An exposed leucine, flanked along its helix by a lysine, a tyrosine and a glutamate, gives this site its character: a greasy spot ringed by polar and charged groups. It belongs to a putative hemerythrin-like metal-binding domain-containing protein from Alphaproteobacteria, and the binder facing it is an antibody Fv, made of VH and VL. All structures here are modelled, and whether a replacement strengthens, weakens or preserves binding is likewise a computed judgment, not a measurement.

Target sequence: MTRLKWKDEYSVGDGEIDRQHQNLFSLIDRLEDHDLDASALAITFDKLDLYVGEHFADEEEKLIACNYDDLDAHIRQHNEFRDWLNTAKESFKSANEANMSIGSNVHDFLRDWLLSHILTADQAYKDWINK

Starting binder: VH: EVKLLESGGGLVKPGGSLKLSCTASGITVELYIMSWVRQIPEKRLEWVASITQDGSTYYPDSVAGRFTISRDNVRNILYLQMSSLRSEDTALYYCARGFDMDYWGQGTLVTVSS VL: DIVMTQAAFSNPVTLGTSASISCRSTKSLLESNGVGDLYWYLQKPGQSPQLLIYQISKLASGVPNRFSSSGSGTDFTLRISRVEAEDVGVYYCAQQVGLSITFGGGTKLEIK

This is the structural model for those sequences.
Amino acid sequence: MTRLKWKDEYSVGDGEIDRQHQNLFSLIDRLEDHDLDASALAITFDKLDLYVGEHFADEEEKLIACNYDDLDAHIRQHNEFRDWLNTAKESFKSANEANMSIGSNVHDFLRDWLLSHILTADQAYKDWINK
Amino acid sequence: EVKLLESGGGLVKPGGSLKLSCTASGITVELYIMSWVRQIPEKRLEWVASITQDGSTYYPDSVAGRFTISRDNVRNILYLQMSSLRSEDTALYYCARGFDMDYWGQGTLVTVSS
Amino acid sequence: DIVMTQAAFSNPVTLGTSASISCRSTKSLLESNGVGDLYWYLQKPGQSPQLLIYQISKLASGVPNRFSSSGSGTDFTLRISRVEAEDVGVYYCAQQVGLSITFGGGTKLEIK
């Protein structure tokens, strides 16, 4: 199981957003749990989708409230992730098999995307939401 | 800042109906899982309804068929329609935000008594 | 049906000492489709519940690190090191499976 160790440099200075980021990594890590059957993996995907939706809503509302000047680009990145996540969910469902092929490439993509997003796009708004 | 304010509680007779409201500010309720949880005074908490972002609704067996969660996305209000009320429905009713229920309102008291 | 069991009262504690609150579920988190979650909430006197712990052991935002939680399967423990007067209240554990959540009966923490 490949796990991200949280570092202080990942912080955006907002305790609730930081908690949500850590929670998303935990949910992504569960997708790599080889002991889960297909039903448990589907539940985990649904939890991840729900958390992502709430996290993006919280983040976007903070950016709207502070008039963040790159809001549209940030929302576009969020929408791209949600589209990819929905595609992955549909691929899992339409395979209709006990296959565990959600495996390491899906986990690696999701983890790497989220980390890159935090270290680039989220860092860019850091001074905006903390003033 | 997130603020949730419940209203609409009161005294009602068994078999009666009541509609609770939860007015939200600082969040858009349509973008979150929203829930109702009740608390019998000085006793345990009991989840009674949830609505997800896509509008799907969920209830425990204890209230299924009698309670309906809904929302008004334009006015940003969450509702709980209660019918066929029983004395065991007497409780303080909270609305709560999110999958983790990380923000709660102050509650509105419903008393079911003959 | 899941039942979460907690003692109604902790032993009264002296300020600055440690307290432990236990929670037991009739159904293992792993038996809940392998993906059940455990939460802790605090209800201070006159207040609504507040989230303390999610995912068994992770602290919610703003919760001091003198709170900790551990456990697995059916048995879980919330620990408070160096209890302070503001920690008074009722502590609820809760198990979530999907969107269904079941709360324990709550444990009242009392200060001597």

Numbering runs sequentially along each chain. The leucine is L50, with K47, Y51 and E54 around it. In the starting model, VH F99 in CDR-H3 rests against K47, L50 and Y51, and its backbone H-bonds to E54. VH I33 in CDR-H1 also covers L50, while VH Y32 and VH R97 engage D58, the latter through a salt bridge. On the other side, VL D37 forms salt bridges with R30 and K47, VL V35 touches A40 and I43, and VL K58 H-bonds to S26.

The first candidate carries VH F99Y and VL S32D. F99 has the contacts just described; S32, in CDR-L1, has no steady contact with the target. The pair is a better predicted binder than the start and becomes the running best. Y99 keeps every contact of F99, and D32 makes only marginal contact with A40. Nearby, VL N33 gains H-bonds to R30 and D35, while VL D37 loses its salt bridge with R30 and K58 its H-bond to S26. These mixed changes don't explain the gain, or show which replacement brings it.

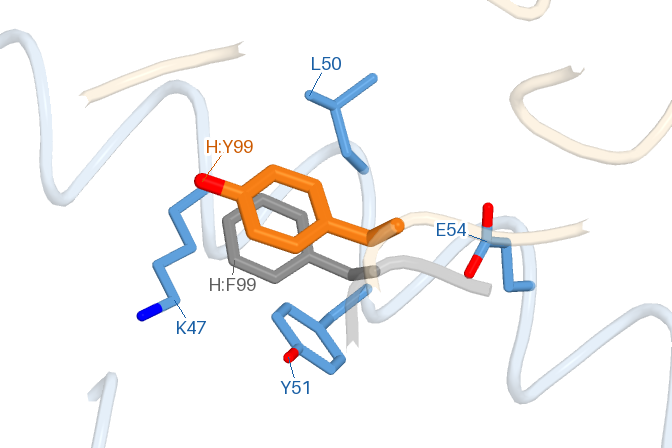
VH F99Y with target residues K47, L50, Y51 and E54 in blue, the old side chain in gray and the new one in orange. In every panel, a dashed line is a polar contact in that particular model; the description keeps to bonds found in a majority of the models.

Next come VH I33L, VH Y99W and VL Y54R. I33 covers L50 and Y99 sits over K47, L50 and Y51, each with a backbone H-bond to E54; Y54, a framework residue, touches N23 and H-bonds to it. Predicted binding is greatly reduced, and the running best stays. The model gives no dependable placement for this candidate, so there are no new contacts to read. The extra bulk of W may be hard to fit at position 99, but three replacements arrive together and none can be singled out.

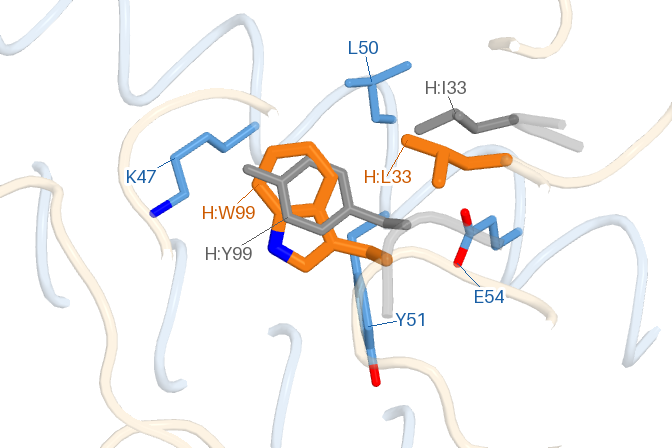
VH Y99W and VH I33L, drawn with target residues K47, L50, Y51 and E54.

Another candidate combines VH I27Y with VH Y99E. I27, in CDR-H1, has no steady contact with the target, whereas Y99 is again the residue over K47, L50 and Y51. Computed binding goes down sharply, so the running best is kept. Here too the predicted complex is too uncertain to interpret. An acid is a poor match for L50 and would bring like charge towards E54, a plausible reason for the loss, though I27Y may contribute.

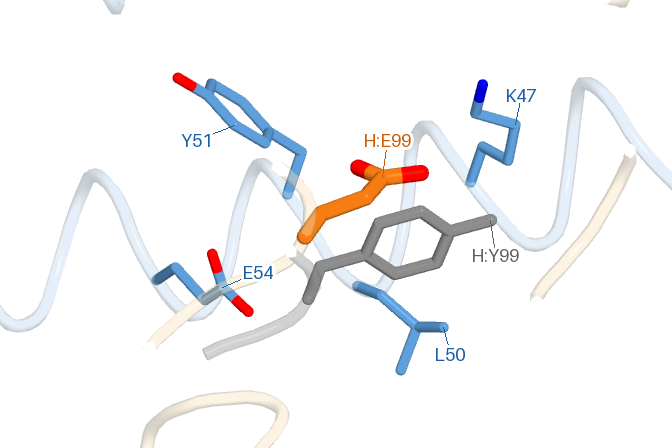
VH Y99E, drawn with target residues K47, L50, Y51 and E54.

VH Y99N is then paired with VL S61G. Y99 has the same contacts as before, and S61, in CDR-L2, H-bonds to R19. The pair is predicted to be strongly deleterious and is not carried forward. N99 H-bonds to Y51 and retains the backbone H-bond to E54, but no longer covers K47 or L50. G61 has only marginal contact with E16 and R19, and VL N33 loses its backbone H-bond to R30. A small polar side chain probably leaves L50 poorly covered, although the lost R19 contact may also matter.

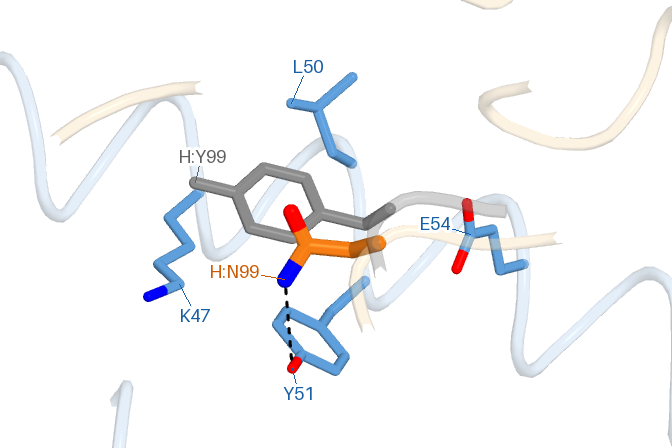
VH Y99N, drawn with target residues K47, L50, Y51 and E54.

The following candidate changes three VH residues: Y32F, I33T and Y99F. Y32 touches E54, A57 and D58 and H-bonds to D58; I33 and Y99 share the cover over L50. This is a far poorer predicted binder, and the running best is unchanged. F32 keeps its contacts but not the H-bond. T33 H-bonds to E54 through both backbone and side chain, yet gives up L50. F99 still reaches K47 and L50 but not Y51, and VH D100 also loses its contacts with Y51. VL D37 regains its salt bridge with R30, evidently not enough to compensate. Swapping greasy I33 for the more polar T is a reasonable suspect, but the three replacements are not separated.

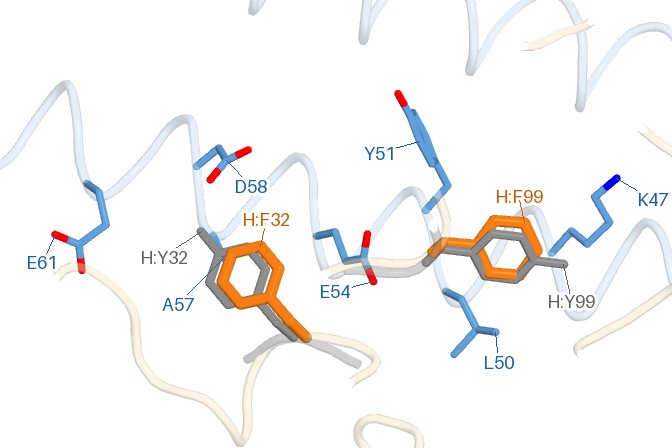
VH Y99F and VH Y32F, drawn with target residues K47, L50, Y51, E54, A57, D58 and E61.

Attention moves to CDR-L1 with VL E31W and VL V35D. E31 has no steady contact with the target, while V35 touches A40 and I43. Predicted affinity increases, and both replacements enter the running best. The binder settles into a shifted pose in which W31 lies against S26, L27 and R30, and D35 H-bonds to S26. D32 now meets D33, with a backbone H-bond but also like charge close by, while N33 loses its earlier contacts with R30, D35 and L36. The broad aromatic surface of W31 probably helps, though the shift and the second replacement blur the credit.

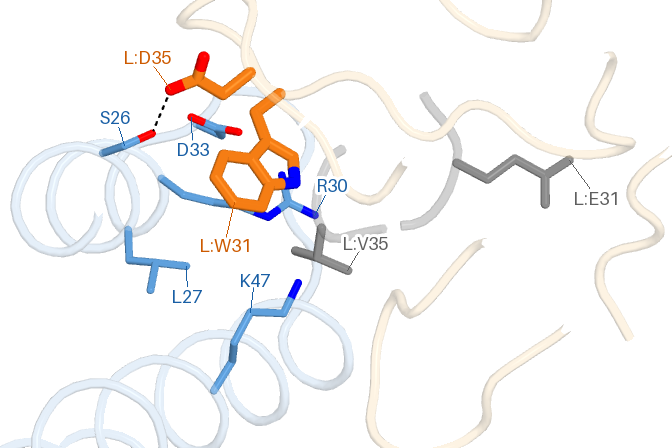
VL V35D and VL E31W, with the old binder laid onto the new pose and target residues S26, L27, R30, D33 and K47.

On this new background, a candidate carries VH Y32K and VH Y99I. Y32 still touches E54, A57 and D58, with an H-bond to D58, and Y99 still covers K47, L50 and Y51. Predicted binding is essentially unchanged, so the running best stays as it is. K32 forms a salt bridge with D58 and touches E54; I99 rests against L50, Y51 and E54 and keeps the backbone H-bond. VH T28 gains an H-bond to E61, and VL D37 a salt bridge with R30. Opposite charge at 32 and a greasy side chain at 99 may offset the lost aromatic contacts.

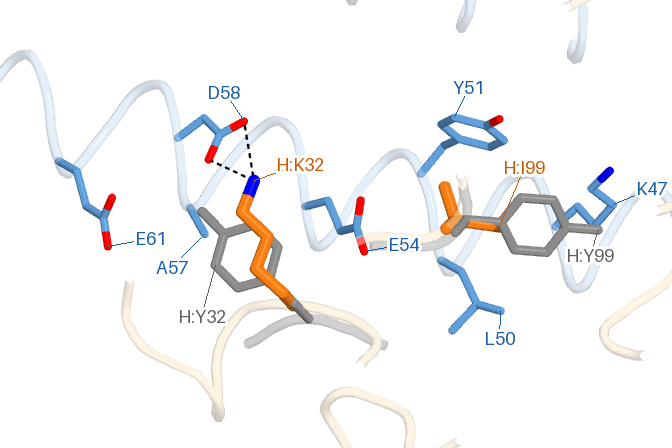
VH Y99I and VH Y32K, drawn with target residues K47, L50, Y51, E54, A57, D58 and E61.

VH Y32F and VH Y99F return, now with VL D32K. The two tyrosines have the contacts just given; D32 touches D33 and H34, H-bonds to both, and has like charge near D33. The combination is predicted to be neutral and is not adopted. F32 loses the H-bond to D58 but keeps its other contacts, and F99 keeps all of Y99's. K32 forms salt bridges with D33 and D35, and VH D100 gains one with R19. VL N33 also H-bonds to D29, and VL Y54 touches R19. The new charge pairs may balance the lost H-bonds.

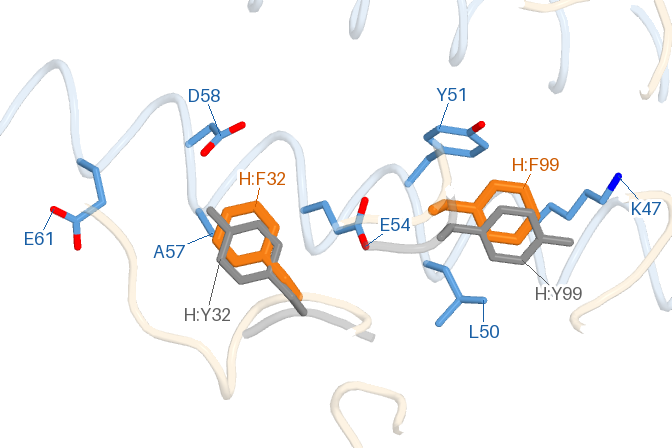
VH Y99F and VH Y32F, drawn with target residues K47, L50, Y51, E54, A57, D58 and E61.

In CDR-L2, a candidate brings VL K58R and VL S61P. K58 now H-bonds to N23, and S61 has only slight contact with E16 and R19. Computed binding stays about level, leaving the running best in place. R58 H-bonds to Q22 instead, and P61 rests against R19. R19 also gains salt bridges with VH D100 and VH D102 and contact with VL Y54. R preserves the positive charge and H-bonding ability of K, which may be why the exchange is tolerated.

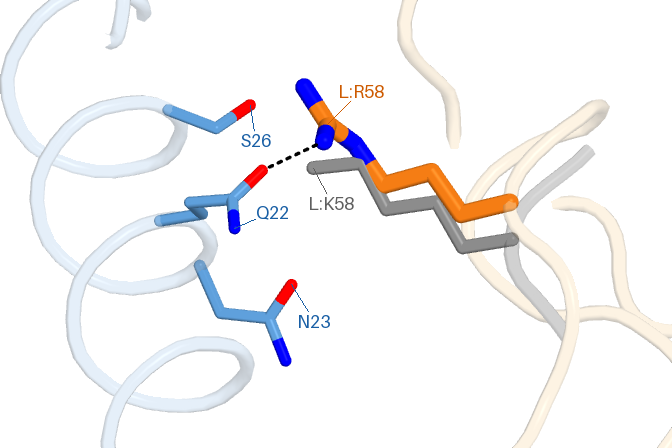
VL K58R, drawn with target residues Q22, N23 and S26.

Three VL replacements come next: W31E, D32S and K58L. W31 lies against S26, L27 and R30, D32 engages D33 and H34, and K58 H-bonds to N23. The result is a much poorer predicted binder, and the running best is retained. The pose shifts, and none of the three new side chains has a steady contact with the target. N33 and D35 lose their H-bonds to S26 but pick up contacts with A40 and I43, D35 adding a backbone H-bond to K47. Losing aromatic surface and polar contacts together is the likely reason, but their separate costs are unknown.

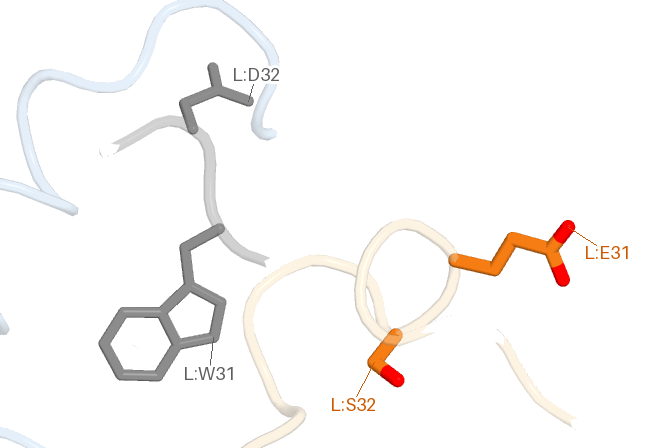
VL D32S and VL W31E, with the old binder laid onto the new pose and no target residue close enough to be drawn.

A further candidate spans both chains: VH Q53S, VH G98S and VL K58D. Q53, in CDR-H2, H-bonds to the backbone of L50; VH G98, in CDR-H3, only grazes E54; K58 H-bonds to N23. Predicted binding is reduced, plainly though not drastically, and the running best holds. S53 has no steady contact, S98 grazes E54 as G98 did, and D58 has little contact with N23. The shorter S53 probably cannot replace Q53's H-bond, but the loss may equally come from K58D.

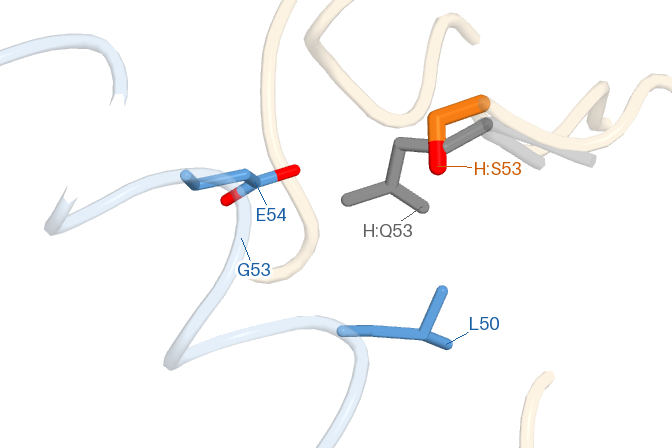
VH Q53S, drawn with target residues L50, G53 and E54.

VL L30E and VL D32E are tried together. L30 lies at the edge of CDR-L1's contact with R30, and D32 has its H-bonds to D33 and H34. Predicted affinity is about the same, so neither replacement is kept. E30 remains marginal. E32 keeps the contacts with D33 and H34, adds a backbone H-bond to R3, and sits near the like charges of D33 and D35. D and E share charge and polarity, which fits the flat result.

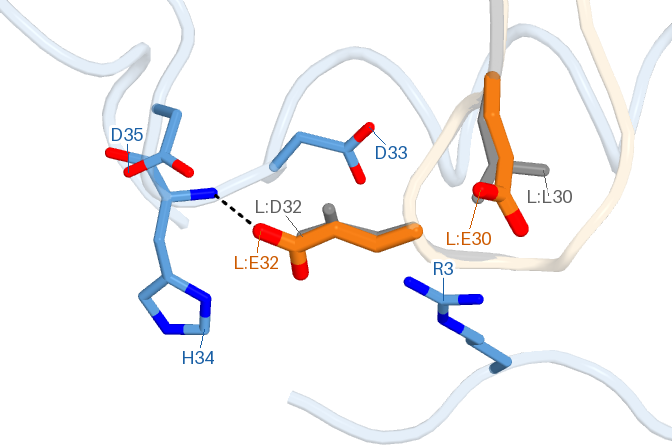
VL D32E and VL L30E, drawn with target residues R3, D33, H34 and D35.

VL D32K appears again, this time with VL G98D. D32 is as before, and VL G98, in CDR-L3, has slight contact with I43. The pair is predicted to be neutral, and the running best does not change. K32 again forms salt bridges with D33 and D35, while D98 rests more firmly against I43. VH Y99 gains an H-bond to K47, VL Y54 touches R19, and VL Q55 H-bonds to S26. Favorable charge pairing by K32 probably makes up for D32's lost H-bonds.

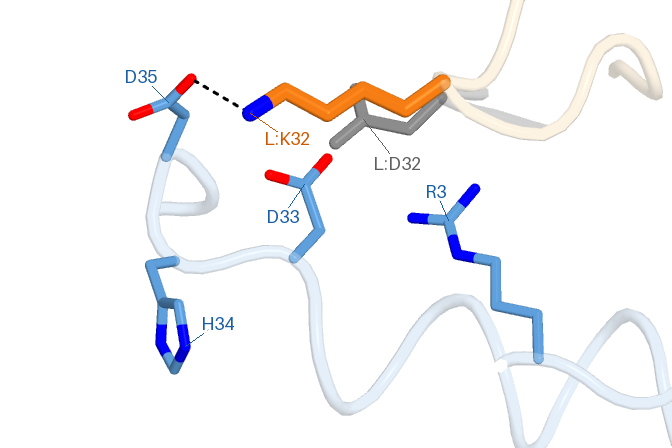
VL D32K, drawn with target residues R3, D33, H34 and D35.

The last candidate has VH T28R, VH I33V and VH G98S. T28 has no steady contact in the running best, I33 covers L50 with a backbone H-bond to E54, and G98 grazes E54. It is a better predicted binder, and all three replacements are carried forward. Yet R28 still has no steady contact, V33 keeps both of I33's, and S98 is as marginal as G98. V is slightly smaller but equally greasy, which explains why it is tolerated, not why the prediction improves. The contacts leave the gain unexplained.

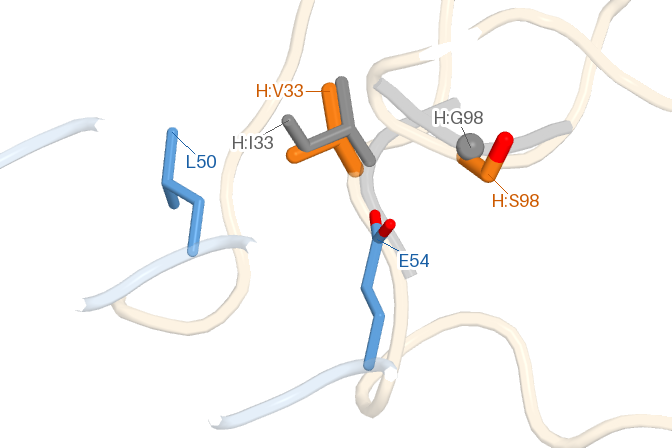
VH I33V and VH G98S, drawn with target residues L50 and E54.

This last candidate is the overall best, and its predicted binding is far better than the starting design's. It differs from the start by VH T28R, I33V, G98S and F99Y, and by VL E31W, S32D and V35D.

Final binder: VH: EVKLLESGGGLVKPGGSLKLSCTASGIRVELYVMSWVRQIPEKRLEWVASITQDGSTYYPDSVAGRFTISRDNVRNILYLQMSSLRSEDTALYYCARSYDMDYWGQGTLVTVSS VL: DIVMTQAAFSNPVTLGTSASISCRSTKSLLWDNGDGDLYWYLQKPGQSPQLLIYQISKLASGVPNRFSSSGSGTDFTLRISRVEAEDVGVYYCAQQVGLSITFGGGTKLEIK

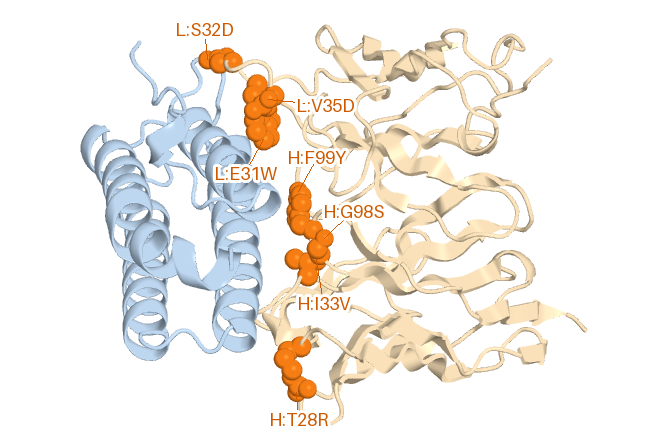
The whole final complex, with the target in pale blue, the binder in pale orange and the side chains that differ from the start as orange spheres.

What the predictions favor is a greasy center with well-matched charge around it. VH 99 should cover L50: Y, F and I can all serve, depending on their partners, while the candidates with E, N or W fare badly, always alongside other replacements. VH 33 suits I or V; T is suspect because it gives up L50. VH 32 faces D58, where Y, F or K can work, and VH R97 adds a salt bridge that is never tested by replacement.

On VL, W31 offers broad contact with S26, L27 and R30. Position 32 lies beside D33 and H34 and accepts D, E or K, so no single charge is essential; S returns only in a poor combination. K or R suits VL 58, whereas D and L appear only in candidates that lose predicted binding. VH Q53 is best kept for its H-bond to L50's backbone, though its own contribution is not isolated. The main things to avoid are leaving L50 uncovered, placing an acid over it, and giving up several VL contacts at once.